Target, polyisoprenoid-binding protein from bacteria: MSIAPDVRGVNVPLAGDYEIDPQHSMIGFVVRHLMVSKVRGRFNAFTGTLHVAGDPAESKVTVEIDLASIDTGSDQRDEHLRSADFFDVANDPTMNFTATGMAWSGDETGRVTGDLTLHGVTRPVTLDFEYLGAITDPMAGGTRVGFSAVGMLDREEFGLTYNATLDGGGVMIGKSISLELEVEALRES

Starting minibinder: MEREVSEEIYDKYFDLLRKIFEEGGENGQDLFSEAWKIYRKQKKDLGMSDEEFQEKLEELLEKVENQ

The two are predicted to dock like this:
């Protein structure tokens, strides 16, 4: 078993194909609710792969998220988000992200812009990420890598425009959604 | 080790990110990355006080408003 080499000044993951480990990853989001509070949520079911190439322009990311797995800590809210008023998971069950190419900016950070397909609509989304390093996976014995990432999207660009009007004209859910991601992936042997 | 950040501090960070995303213009992507990097240091780095963090966020807010 080996720990991936640490190359000071340029710490990047070992080239290869990686499978995201959903048991040790989190796909989270935050949105403002009622103009004063925030709702935090996550999607509990997803799959994905990362192809790390020697040339970052050739690297690829593919993620598929099961929208029914949304979890905001409120069963009633989650059921509403699954309904035809919002995600409409019966007709559009997944959200998919694909990207080719990434740009490293140093300090183990970088940026990737990919196509997010959500609610039948495809738009670009940019993620800033930090490579957290690698370990030898104690259970599987291969290389395990970690990333942290953030992005933001406008839900209305995806046609997710539901917003209950309060007496006096309020917006229940803000349009800008922060994405907060923590990812571990295992290199395929 | 990550620390739980206070709700007040997270709110300022979140509102700054949202403002950068909506209003940041040509420099928005770089300002967004800078805000996140500072927040990640706050979360990871036991040496940055809440006051230092707030000061850094205010500096970024001024950059957004002065574009």

All structures and binding outcomes here are computed predictions, and none has been measured experimentally.

## Variant 1

Carrying R18E and F21Y, both in helix 1, the binder is predicted to attach more firmly. R18 sits near target R32, a like charge, whereas E18 forms a salt bridge with it. Y21 keeps the phenylalanine's contacts with target M152, L153, D154 and S176, and adds a hydrogen bond to the D154 backbone. Either mutation could explain the gain, and both are carried forward.

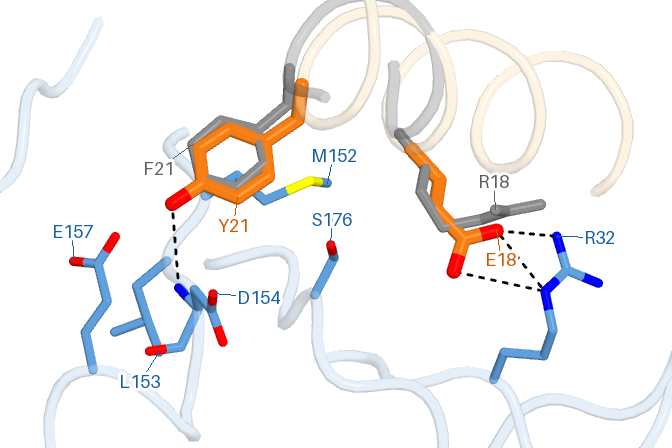
R18E and F21Y near target R32, M152, D154 and S176, with old side chains gray, new ones orange and target residues blue. Only one of the repeated predictions is pictured each time, with dashes for its possible hydrogen bonds; the description keeps to bonds found in a majority of the models.

## Variant 2

With W36F in helix 2, the modelled interaction is stronger than that of the best design so far. The smaller ring gives up contact with target S148 but still lies against D128, F129, E130, A149 and V150. Elsewhere, binder E18 reaches target M152 and binder K37 reaches target T109, so phenylalanine may let the helices settle more closely. W36F is kept.

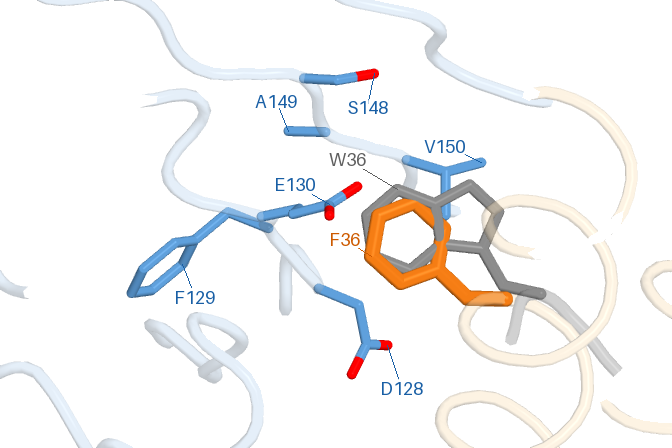
W36F beside target D128, F129, E130, S148, A149 and V150.

## Variant 3

Once Q29E is made in helix 2, the predicted interaction is weakened. The backbone hydrogen bond to target R111 stays, and the side chain's hydrogen bond to that arginine becomes a salt bridge. This looks favorable, so the contacts do not explain the loss. Q29 stays.

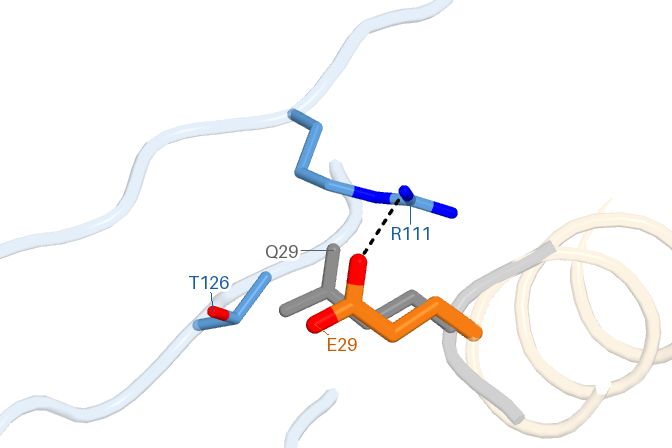
Q29E beside target R111 and T126.

## Variant 4

Introduced into the best design so far, F36S produces a large loss in predicted binding. Where the ring covers the target strands around F129 and V150, serine only grazes D128 and V150. Binder R40 also loses its hydrogen bond to target S148. The patch seems to need a bulky nonpolar side chain, and F36 is retained.

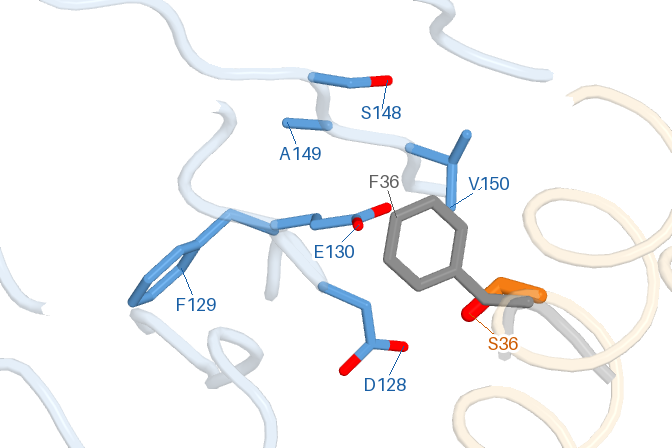
F36S beside target D128, F129, E130 and V150.

## Variant 5

K12S, in helix 1, probably makes no real difference to computed affinity. Neither lysine nor serine holds a lasting contact with the target, which fits the result, although binder F14 does lose touch with target V31. The mutation is not kept.

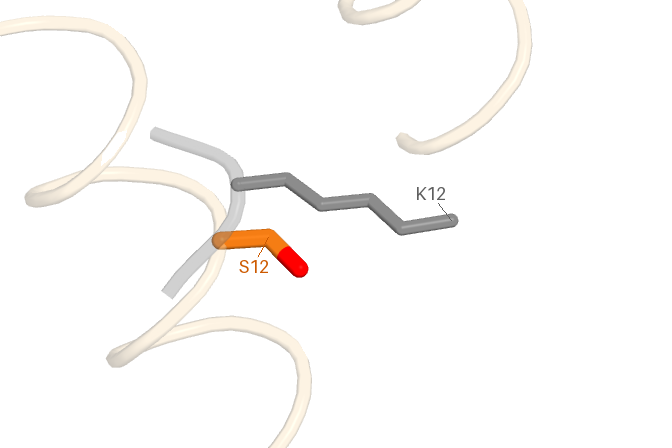
K12S, with no target residue near enough to be drawn.

## Variant 6

Carrying F14I, E18K, D30E and K37R, the binder is expected to attach far less firmly. It cannot be placed reliably, so only the old contacts offer clues. F14I removes a ring lying against target V30, V31, R32, K38 and S178, and E18K puts a positive charge back near target R32. Both are plausible causes, but neither is separated from the helix 2 mutations. All four are dropped.

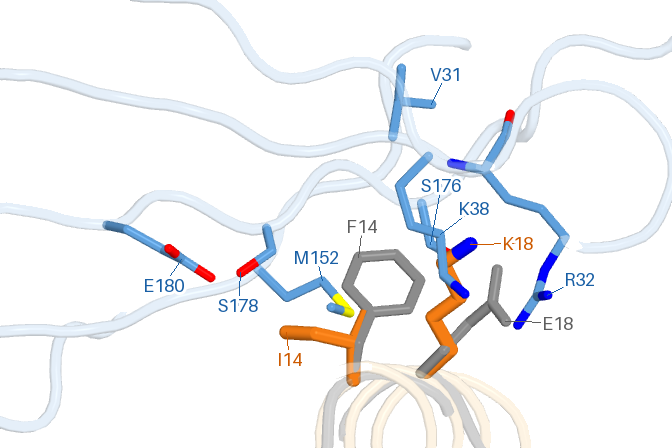
F14I and E18K, overlaid on the earlier design's pose, near target V31, R32, K38 and S178.

## Variant 7

With Y10R, L17I, E18H and Y21V, all in helix 1, the predicted interaction is much weaker, and its geometry is uncertain. The variant removes the tyrosines that hydrogen bond to target E180 and D154, along with the acid paired with target R32. L17 only brushes target V150 and M152, so it has less to lose, though its share is unknown. None is carried forward.

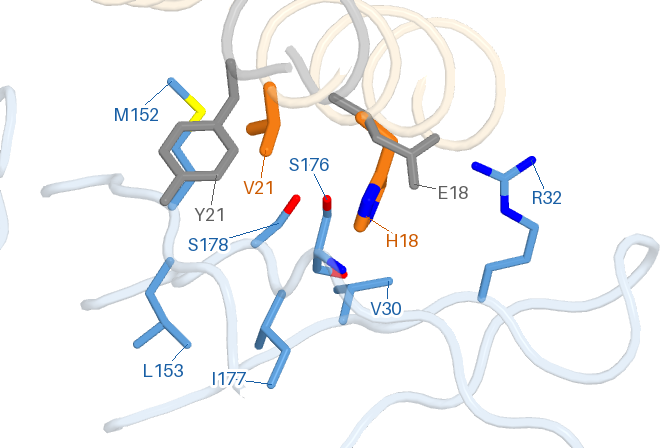
Y21V and E18H near target R32, M152, L153 and S176.

## Variant 8

Once E26K and K37R are made, predicted binding stays about level. Binder position 26 lies in a loop and has no persistent target contact with either charge. R37 still rests against target T109 but lacks the lysine's hydrogen bond to target S105, suggesting that this bond matters little. Neither mutation is adopted.

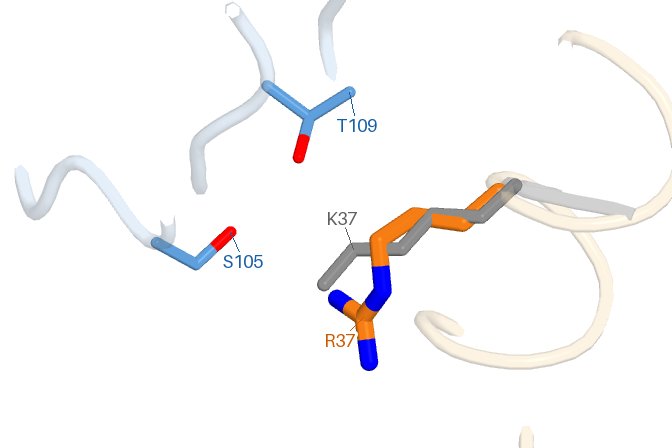
K37R beside target S105 and T109.

## Variant 9

Together, F14W, E22D, D30E and K44E produce a large loss in computed binding, with no dependable placement on the target. Tryptophan may be too large for the F14 site, and K44E puts an acid where lysine pairs with target E130. E22D and D30E change the reach of acids that bond to target S176 and R111, respectively. The cause cannot be singled out, and the set is discarded.

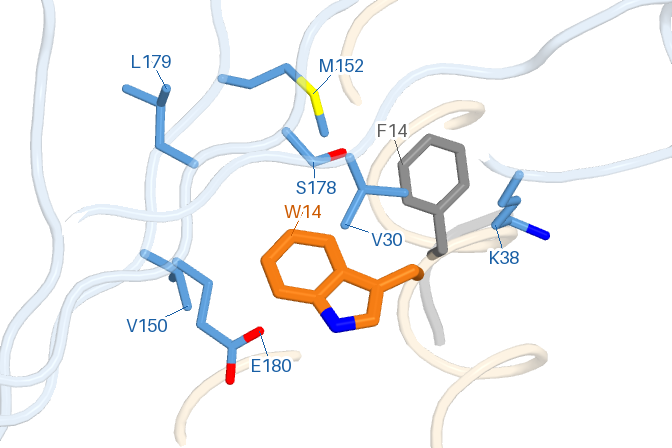
F14W among target V30, K38, S178 and E180.

## Variant 10

Y10D, F14Y, F36M and K44R probably bring a large drop in modelled affinity. The binder shifts, and D10 loses the tyrosine's hold on target E180, a fellow acid that may repel it. Y14 no longer touches target V31 or R32, and M36 reaches only target V150. R44 preserves the salt bridge to target E130, but binder D11, S33 and R40 each lose a polar bond. The variant is set aside.

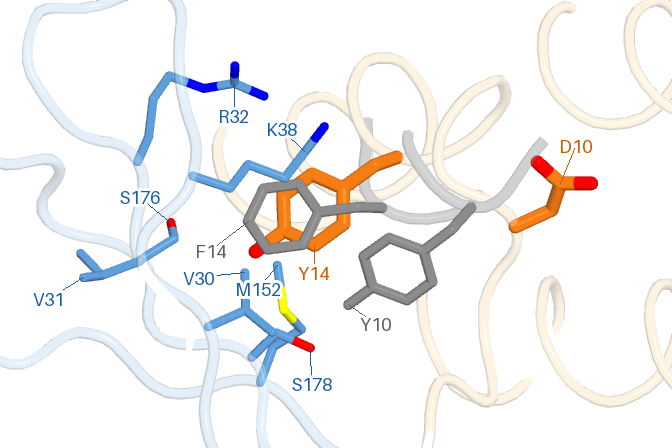
F14Y and Y10D near target V30, V31, R32 and K38.

## Variant 11

Carrying Y21R, S33D, F36H and K37L, the binder is predicted to hold far less firmly, in no clear position. Two large rings give way to charged or more polar groups. S33, which hydrogen bonds to target R111 and D128, becomes an acid that D128 could repel. Any of these might contribute, and all four mutations are left behind.

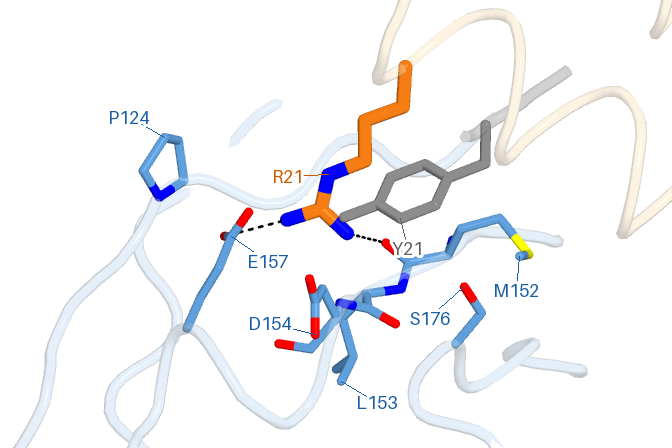
Y21R near target M152, L153, D154 and S176.

## Variant 12

With D15F and Q29A, the computed interaction is weaker than that of the best design so far. F15 leans against target R32 but gives up the aspartate's salt bridges to R32 and K38. A29 keeps only the backbone hydrogen bond to target R111. Nonpolar groups appear to be poor substitutes beside these basic residues, though the two effects are not separated. Neither is kept.

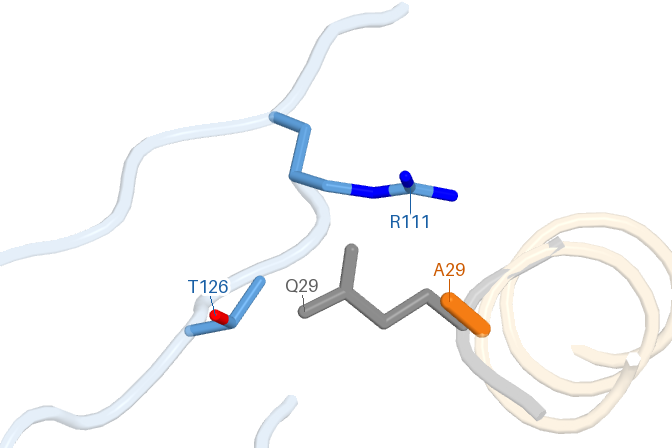
Q29A beside target R111 and T126.

## Variant 13

Once Q29E, K37R, K41R and Q42Y are made in helix 2, the predicted interaction is strengthened. E29 forms a salt bridge with target R111, and R37 touches target T109 without bonding to S105. Binder positions 41 and 42 have no stable target contact before or after. Q29E alone fares worse, and K37R alongside E26K changes little, so the contacts leave this gain unexplained. All four are carried forward as a set.

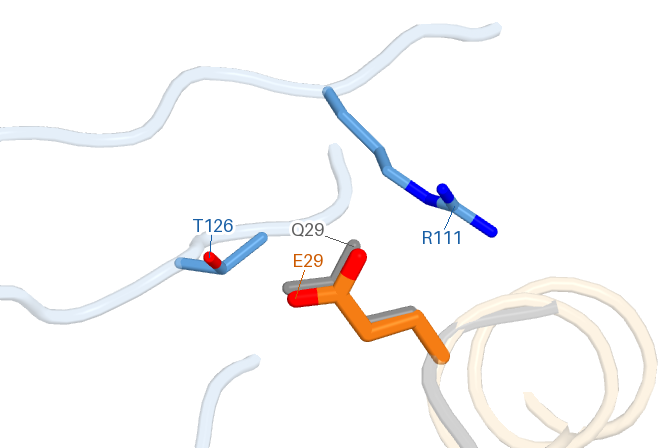
Q29E next to target R111 and T126.

## Variant 14

Introduced into this new best design, Y10L, Y21E, E22F and E29T produce a large loss in predicted binding. L10 loses the hydrogen bond to target E180 and only skims target R40, while E21 retains just M152 of the tyrosine's partners. F22 and T29 still touch the target but lose their polar bonds to S176 and R111, respectively. New contacts by binder D11, F14 and E18 apparently cannot compensate, and the variant is dropped.

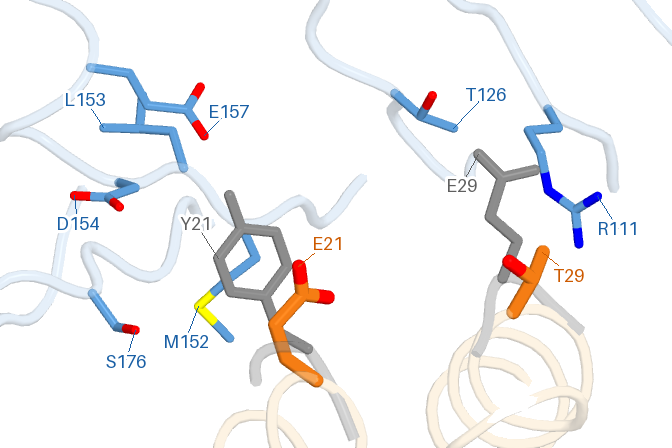
Y21E and E29T near target R111, M152, D154 and S176.

## Variant 15

F32S and F36Y, both in helix 2, probably cause a steep fall in computed affinity, and the binder's position becomes uncertain. F32S removes the ring covering target V150, G151 and M152. F36Y adds a hydroxyl that may be hard to accommodate, but it is not tested alone. Both phenylalanines stay.

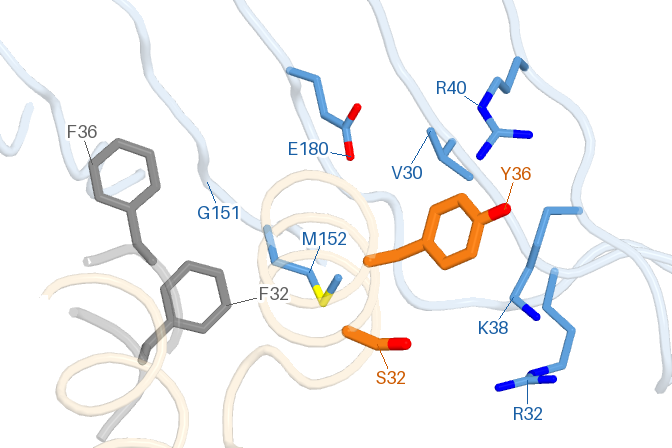
F36Y and F32S, overlaid on the earlier design's pose, with target V30, R32, G151 and M152 among the residues drawn.

## Overall design

The best design is variant 13, which carries R18E, F21Y, Q29E, W36F, K37R, K41R and Q42Y. It is predicted to bind far better than the start, with a confidently modelled interface.

Final sequence: MEREVSEEIYDKYFDLLEKIYEEGGENGEDLFSEAFRIYRRYKKDLGMSDEEFQEKLEELLEKVENQ

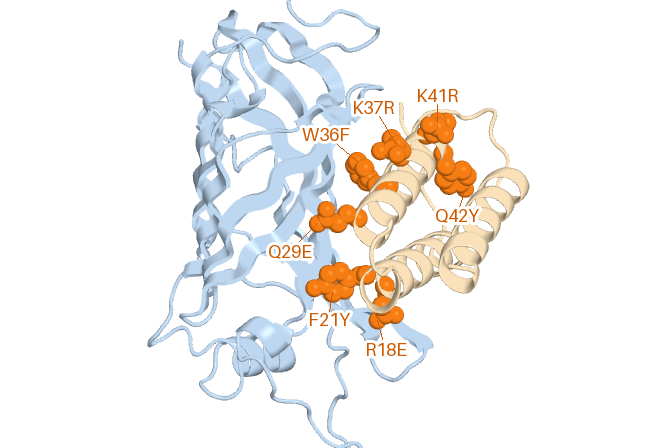
The final complex, with the target pale blue, the binder pale orange and side chains that differ from the start as orange spheres.

## What the target wants

The predictions favor two helices laying aromatic rings across the target's strands. Binder Y10 and Y21 combine packing with hydrogen bonds to target E180 and D154, while binder F14 covers target V30 to R32 and binder F32 covers target V150 to M152. The evidence is clearest at binder position 36, where phenylalanine beats both tryptophan and serine. The other rings are judged only from combined mutations.

Around these rings, the predictions favor complementary charges. Binder D11, D15 and E18 face target R32 and K38, binder E29 and D30 face target R111, and binder R40 and K44 face target E130. Binder E22 and S33 add hydrogen bonds.

The changes to avoid are small or charged replacements for the rings, a positive charge near target R32, and probably an acid near target D128 or E130. Binder positions 12 and 26 appear tolerant. An added salt bridge does not guarantee better predicted binding, since Q29E improves the design only as part of a set.